The site on this Pantoea glycerol-3-phosphate dehydrogenase C-terminal domain-containing protein posed a problem of polar recognition. It presented acidic side chains, glutamines and exposed loop backbone, with a few leucines and arginines among them. Water already solvates polar groups well, so a binder covering them has to replace the hydrogen bonds it displaces.

Target sequence: MPIGGGRDFPAPSGQTAWLAQLAQQYSLPLSRVSQLVRRYGSRALPILQIIQQQGEQPLQHHAGYSDLELRYVIEHEQVQQLEDLLVRRTSLAICGELTPSLVAEIAELMADLRGWNSTQRQHHLHSCCASLARQHGLTRLNPTLFQEETRHVSQ

Starting minibinder, 63 residues: MHEFFRYAKRFGEDELKDNPKGLKKFKKLLEKKYEEYLKKGDNPKYAHKAYYALKAEARKLAQ

Folding the sequences together gives this model.
Amino acid sequence: MPIGGGRDFPAPSGQTAWLAQLAQQYSLPLSRVSQLVRRYGSRALPILQIIQQQGEQPLQHHAGYSDLELRYVIEHEQVQQLEDLLVRRTSLAICGELTPSLVAEIAELMADLRGWNSTQRQHHLHSCCASLARQHGLTRLNPTLFQEETRHVSQ
Amino acid sequence: MHEFFRYAKRFGEDELKDNPKGLKKFKKLLEKKYEEYLKKGDNPKYAHKAYYALKAEARKLAQ
Repeated sequence: MPIGGGRDFPAPSGQTAWLAQLAQQYSLPLSRVSQLVRRYGSRALPILQIIQQQGEQPLQHHAGYSDLELRYVIEHEQVQQLEDLLVRRTSLAICGELTPSLVAEIAELMADLRGWNSTQRQHHLHSCCASLARQHGLTRLNPTLFQEETRHVSQ
Repeated sequence: MHEFFRYAKRFGEDELKDNPKGLKKFKKLLEKKYEEYLKKGDNPKYAHKAYYALKAEARKLAQ
């Protein structure tokens, strides 16, 4: 059988052994290492090194991604706008997993990396949510859900 | 390696820019965490934990 021709067609046992070696080497669960390799291929290796050295923190609003993973993506994967990350560099938009809390959490992470203050973060967040609503139909991410920063008490 | 402290410092200064008492308390905690980081041999995992602790304190002080 050509697809199972017995040569270099990826054998599940061979890949599983390799993933188990990585999990042992980097002291991470096999499921986490498998996830990173599935997402990034060989580029998972630099991410594993960062995780081992700095200790990743899963996102509060989505345990399937972490702060150090997203930092690597933002810094190395052609992320200019917040929308690039949410739509094109993660599966979050296509899998219907975006929520206002998650988008706000990721925006804060990106703001730390890019040096945005709270005003700039809100502008980028509003711009991203408007684009998601207009171009991708994600209207449940209404920018007004993030307006905690504009308080009337300043009078 | 101290990038986590840079991010936390910038976050706290922005959160507390209109709160001089809170900013003073935040900066004291930042100094304490940074001194401990140095004592721990510039431990990146300590810096990472300190980053979240400092941001949480800045938010608390801003309330």

Structures and outcomes alike were computed rather than measured, with binding judged from each modelled interface.

In the starting model, binder helix 1 reached the target's D112, L113 and the stretch from G115 to S118. Binder helix 3 ran from the target's Q53 to Q57 segment, past D67, to E108 and D112. Each variant was built on and compared with the parent sequence, meaning the best design up to that point.

## Variant 1: Y7→R

In this binder, Y7→R was predicted to boost binding. The helix 1 tyrosine had rested against target D112 and L113. Arginine kept that packing and added a salt bridge to target E75, although it also came near the like charge of target R71. The new charge pair may have helped in this particular background. The mutation was carried forward.

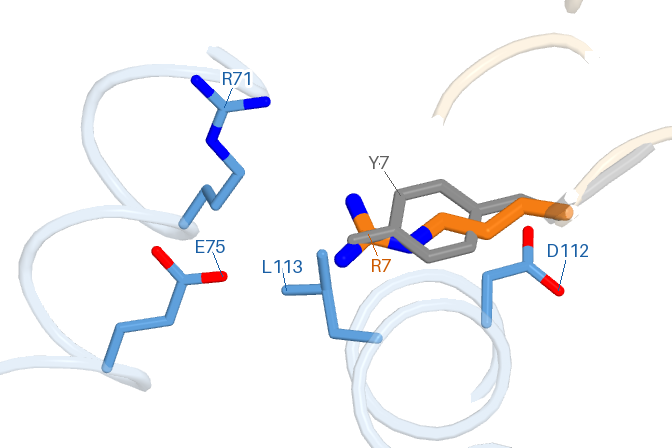
Y7→R beside target R71, E75, D112 and L113, with the old side chain gray, the new one orange and target residues blue. Dashes in these pictures mark polar contacts in a single prediction; the discussion ignores those that don't recur across predictions.

## Variant 2: K49→Q

Modelling of K49→Q against the target placed it below the parent sequence. This helix 3 lysine had no persistent target contact, and glutamine only grazed target Q57, so the contacts did not explain the loss. Removing positive charge near an acidic surface may have contributed. K49 was retained.

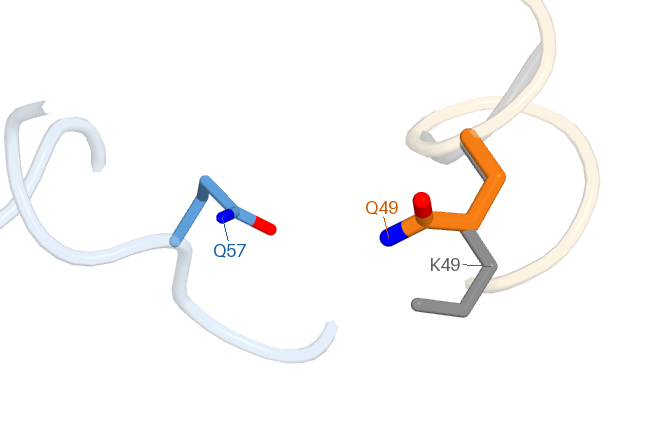
K49→Q with target Q57.

## Variant 3: E31→K

Introducing E31→K into the binder raised its predicted affinity. Position 31 lay on helix 2, where neither side chain made steady contact with the target. The charge reversal might have suited the acidic site at long range or helped the binder's own fold, but no direct interaction accounted for it. K31 joined R7 in the parent sequence.

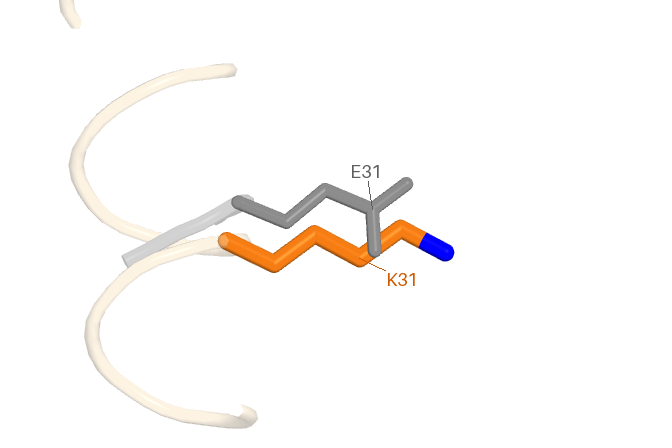
E31→K, with no target residue close enough to be drawn.

## Variant 4: F4→L/E15→K

Together, F4→L/E15→K sharply reduced predicted binding. On helix 1, F4 had packed against target Q54, while E15 had brushed target R121. The variant could not be placed confidently on the target. Leucine lacks the flat face that a ring offers a glutamine, and lysine could have been repelled by the arginine, but the two effects were not separated. Neither mutation was kept.

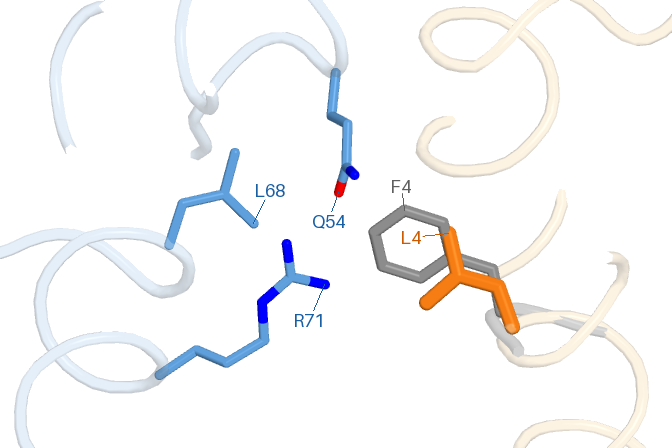
F4→L laid onto the earlier design's pose, with target Q54, L68 and R71.

## Variant 5: R10→L

The prediction for R10→L put it far below the parent sequence. From helix 1, R10 had donated a hydrogen bond to the backbone of target D112 and lain against target G115. With leucine, no reliable binding arrangement emerged. A hydrocarbon side chain cannot satisfy a backbone carbonyl, which probably mattered here. R10 stayed.

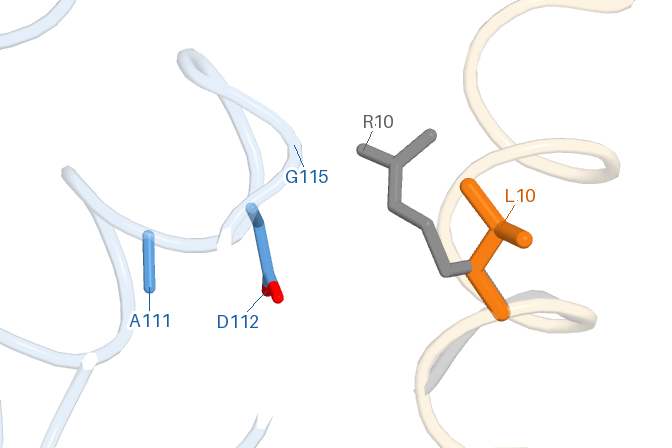
R10→L overlaid on the earlier pose, with target A111, D112 and G115.

## Variant 6: Y52→F

Introducing Y52→F greatly lowered the binder's expected affinity. The helix 3 tyrosine had packed against target Q57 and D67 and hydrogen-bonded to D67, whereas the phenylalanine variant's pose was uncertain. Because only the hydroxyl was removed, its bond to the carboxylate was the likeliest missing ingredient: a bare ring can shield an acid from water without offering it a partner. Y52 was retained.

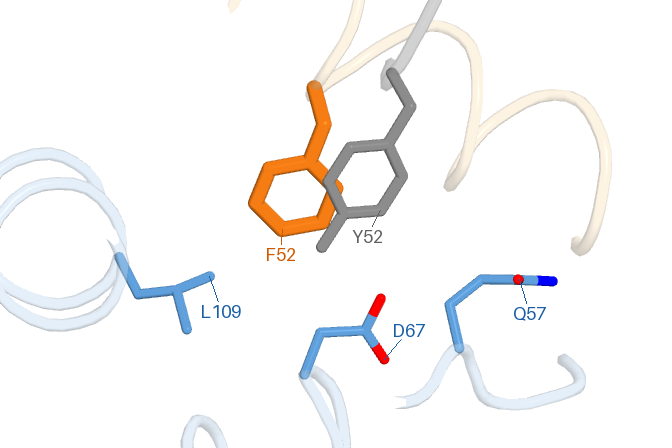
Y52→F with target Q57, D67 and L109.

## Variant 7: D14→S/K45→S

In this binder, D14→S/K45→S was predicted to weaken binding severely. D14 on helix 1 had sat against target N117 and S118, hydrogen-bonding to the side chain and backbone of S118. K45 on helix 3 had bonded to the backbone of target Q52 and stretched along Q53, Q54 and G55. The serines may have been too short for these roles, but no trustworthy pose remained, and neither could be blamed alone. Both were discarded.

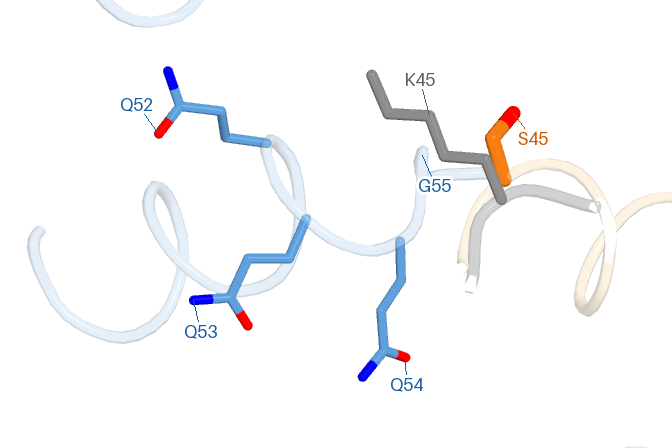
K45→S superimposed on the earlier pose, with target Q52 through G55.

## Variant 8: R10→E

Modelling placed R10→E far below the parent sequence, which stayed unchanged. Glutamate could not donate the hydrogen bond that arginine had made to the backbone of target D112, and the complex was left poorly defined. Repulsion from that aspartate may have added to the damage, although the loss with neutral leucine suggested that repulsion was not the whole cause.

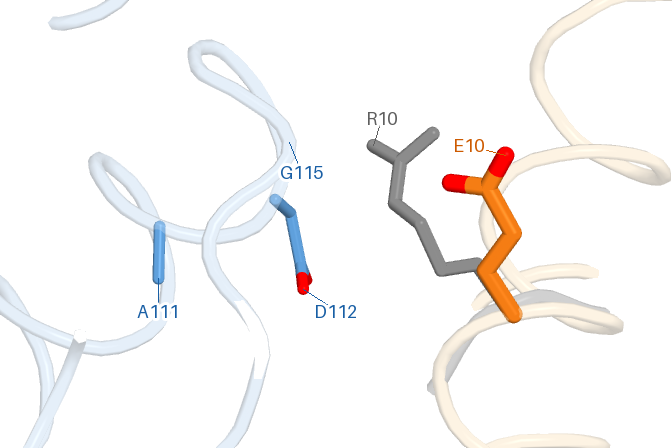
R10→E laid onto the earlier pose, with target A111, D112 and G115.

## Variant 9: D14→H/P44→H

Introducing D14→H/P44→H lowered computed affinity by a wide margin. The pair replaced the aspartate bonded to target S118 and the helix 3 proline resting on target Q54, and gave no dependable pose. Histidine is bulkier than either and a poor mimic of a carboxylate, so either site might have been disrupted. D14 had again changed in company, leaving its own importance unresolved. Neither mutation was adopted.

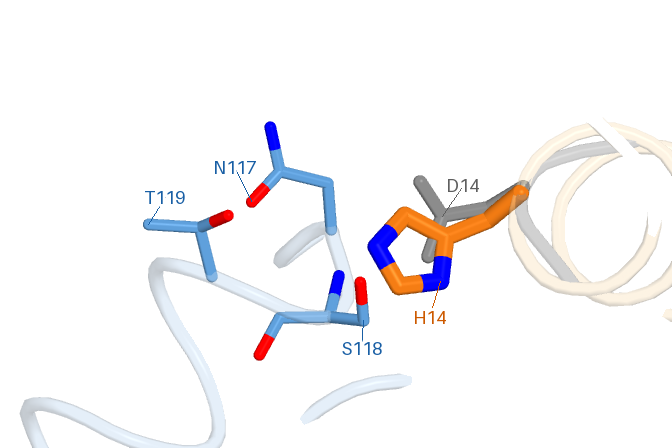
D14→H overlaid on the earlier pose, with target N117, S118 and T119.

## Variant 10: K45→N

On its own, K45→N strongly reduced predicted binding. Lysine had lain along target Q53 to G55 and reached the backbone of target Q52, but with asparagine the binder's placement became uncertain. Asparagine can also donate hydrogen bonds, so the loss pointed to lysine's length, its charge or both. K45 stayed.

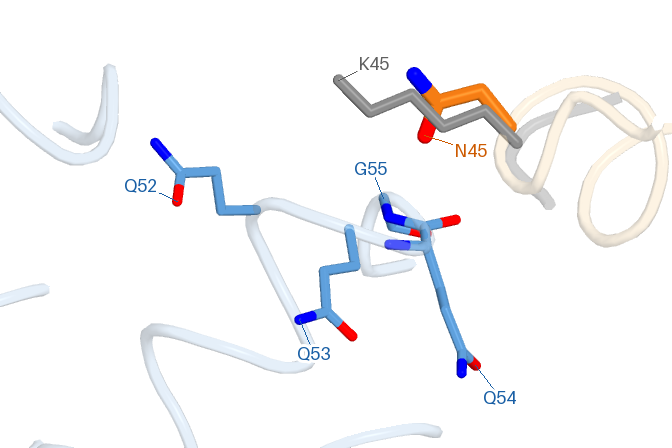
K45→N superimposed on the earlier pose, with target Q52 through G55.

## Variant 11: Y51→I/Q63→H

The calculation ranked Y51→I/Q63→H far below the parent sequence. Y51 on helix 3 had both packed against and hydrogen-bonded to target D112, while the binder's terminal Q63 had no lasting contact. No convincing complex was obtained. Losing the tyrosine's ring and hydroxyl was the more plausible cause, though it was not tested alone. The pair was dropped.

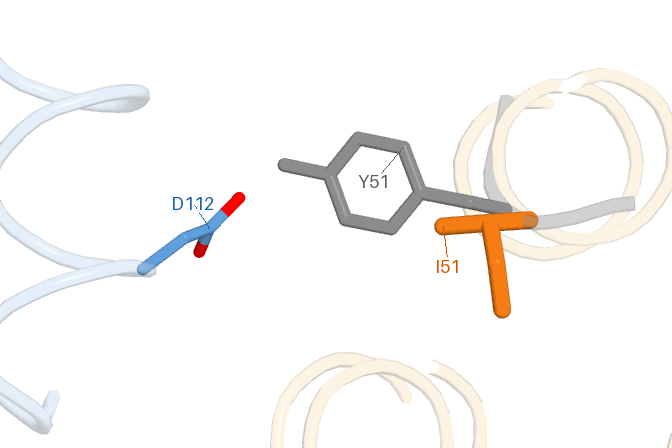
Y51→I laid onto the earlier pose, with target D112.

## Variant 12: H2→N/R59→K

Introducing H2→N/R59→K raised the binder's predicted affinity. H2, in the binder's N-terminal loop, had lightly touched target Q54, and asparagine made no steady contact. On helix 3, lysine preserved arginine's salt bridge to target E108, so either cation could pair with that acid. These contacts did not explain the gain or reveal which mutation supplied it. Both were carried forward.

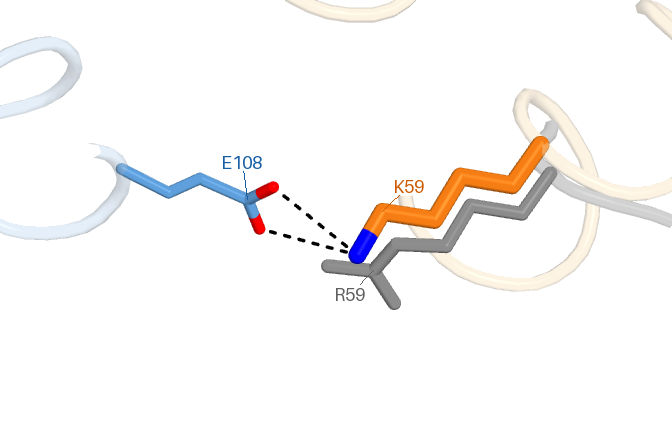
R59→K with target E108.

## Variant 13: F4→I

In this binder, F4→I was predicted to reduce binding greatly. Phenylalanine had leaned on target Q54, and isoleucine left the binder without a well-defined pose. Hydrophobicity alone therefore seemed insufficient, perhaps because a branched side chain could not lie against the glutamine as a flat ring did. This agreed with the earlier variant containing F4→L. F4 was retained.

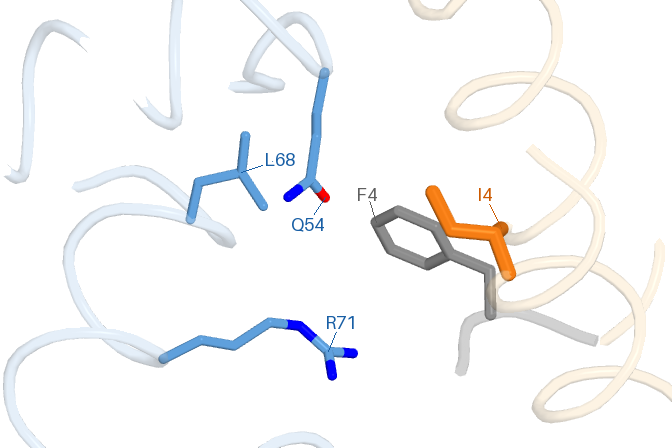
F4→I with target Q54, L68 and R71.

## Variant 14: H48→T/K55→R

Modelling of H48→T/K55→R placed it far below the parent sequence. On helix 3, H48 had hydrogen-bonded to target D67 and the backbone of Q54 and G55, while packing against E56 and L68. Binder K55 had formed salt bridges with target E108 and D112. The variant had no reliable pose. Threonine probably could not span the histidine's network, but arginine's larger head group might also have fitted poorly between the acids. Neither was kept.

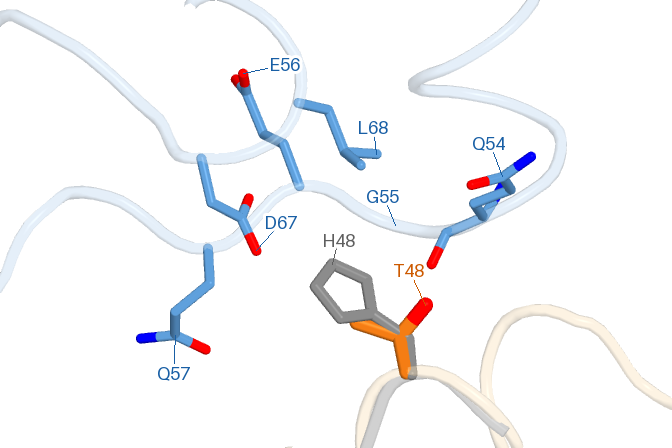
H48→T overlaid on the earlier pose, with target Q54 through Q57, D67 and L68.

## Variant 15: R10→K

Introducing R10→K steeply lowered expected affinity. Lysine still lay against target G115, but the hydrogen bond to the backbone of target D112 disappeared, and binder R7 also lost its packing on that aspartate. Positive charge was thus not enough. Taken with leucine and glutamate, the result suggested a need for the reach and hydrogen-bonding geometry of arginine's guanidinium group. R10 stayed.

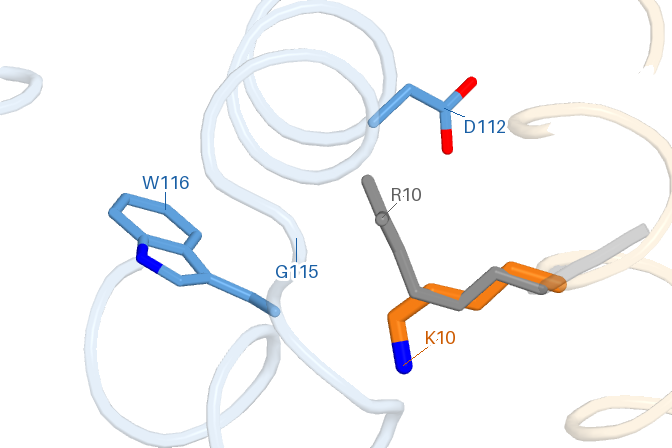
R10→K with target D112, G115 and W116.

## Variant 16: R7→Y

The reversion R7→Y left predicted binding about the same. Tyrosine kept the packing on target D112 and L113, giving up both the salt bridge to target E75 and the like-charge approach to target R71. Those changes may have offset each other, though the contacts did not explain why arginine had been favored earlier. The salt bridge appeared dispensable in this background, but R7 remained in the parent sequence.

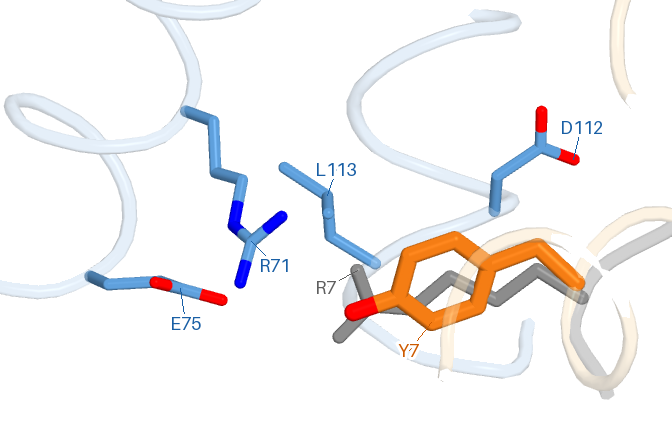
R7→Y with target R71, E75, D112 and L113.

## Variant 17: R7→V

The prediction for R7→V fell far below that for the parent sequence. Valine still touched target D112 but reached neither L113 nor E75. Since tyrosine had managed without the salt bridge, the lost packing on target L113 was the better explanation, possibly compounded by valine's low helix propensity. The mutation was discarded.

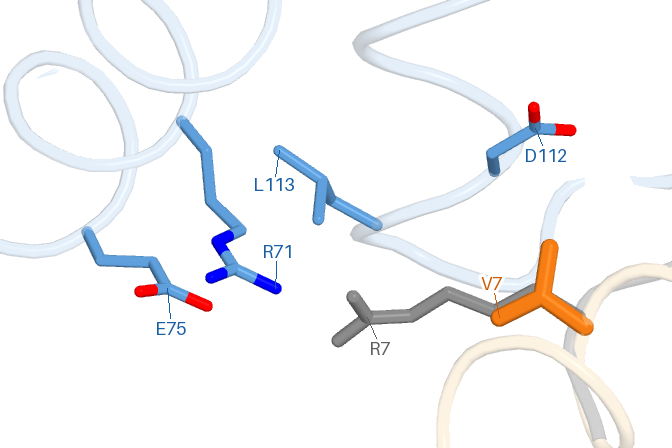
R7→V with target R71, E75, D112 and L113.

## Variant 18: E15→V

Introducing E15→V greatly lowered computed affinity. In the model of the current parent sequence, this helix 1 glutamate formed a salt bridge with target R121, which it had only brushed earlier. Valine lost that pairing and made just a glancing contact with target S118. An acid therefore seemed to suit this basic spot on an otherwise largely acidic site. E15 was retained.

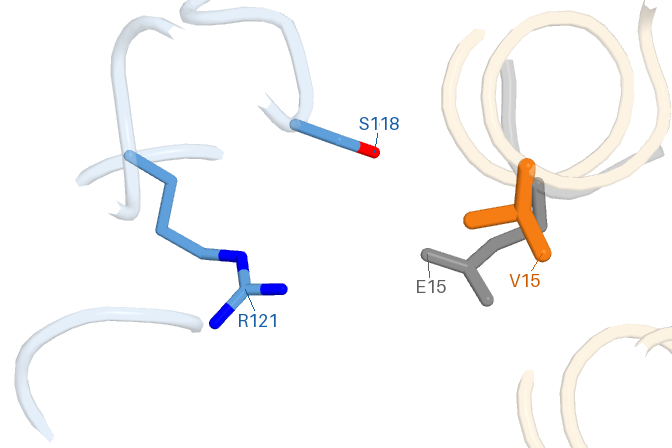
E15→V with target S118 and R121.

## Variant 19: F4→Y/P44→F

In this binder, F4→Y/P44→F was predicted to reduce binding severely. F4 had packed against target Q54, and P44 had only skimmed target Q53 and Q54. The variant could not be positioned with confidence. Both mutations added bulk near the same glutamine, so crowding was plausible, but the new hydroxyl and the new ring could not be judged separately. Neither was adopted.

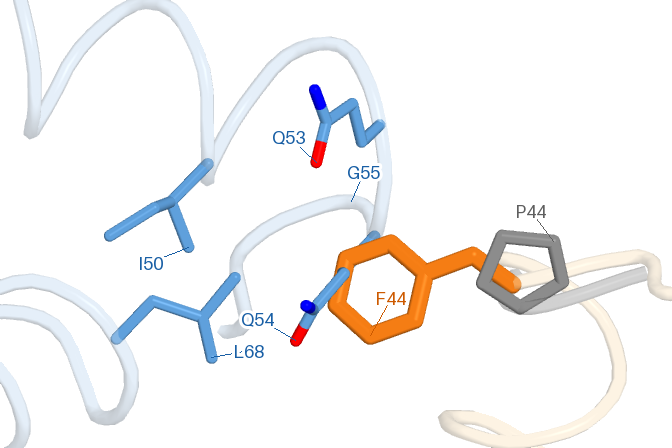
P44→F laid onto the earlier pose, with target I50, Q53, Q54, G55 and L68.

## The resulting design and the target's preferences

The best design was variant 12, carrying H2→N/Y7→R/E31→K/R59→K relative to the start. Its predicted binding was far better than that of the starting design, and its interface was modelled with confidence.

Final sequence: MNEFFRRAKRFGEDELKDNPKGLKKFKKLLKKKYEEYLKKGDNPKYAHKAYYALKAEAKKLAQ

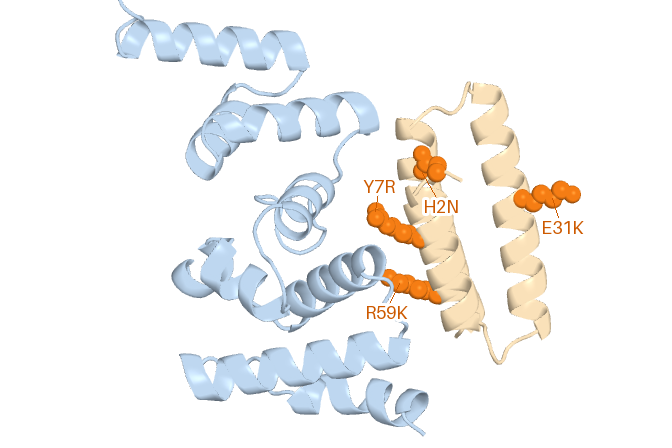
The whole final complex, with the target pale blue, the binder pale orange and side chains that differ from the start as orange spheres.

On binder helix 1, the predictions favored phenylalanine at position 4 against target Q54, and a long side chain at 7, arginine or tyrosine, able to reach target L113. They favored arginine specifically at 10 for the backbone of target D112, and glutamate at 15 for target R121. On helix 3, they favored lysine at 45 along target Q52 to G55, the tyrosine hydroxyl at 52 for target D67, and a cation at 59 beside target E108, although only cations were tried there.

Binder D14, H48, Y51 and K55 supplied further hydrogen bonds and salt bridges and looked worth preserving, but each was changed only alongside another mutation. Binder F11, against target E108, was never varied. Lysines at binder positions 31 and 49 were preferred despite making no steady contact.

The models disfavored shortening the contacting side chains, removing their hydrogen-bonding groups and, less certainly, adding bulk around target Q54. Even conservative swaps such as R10→K and Y52→F carried large predicted penalties, so this site appeared to want polar groups with the right reach and geometry as well as the right charge.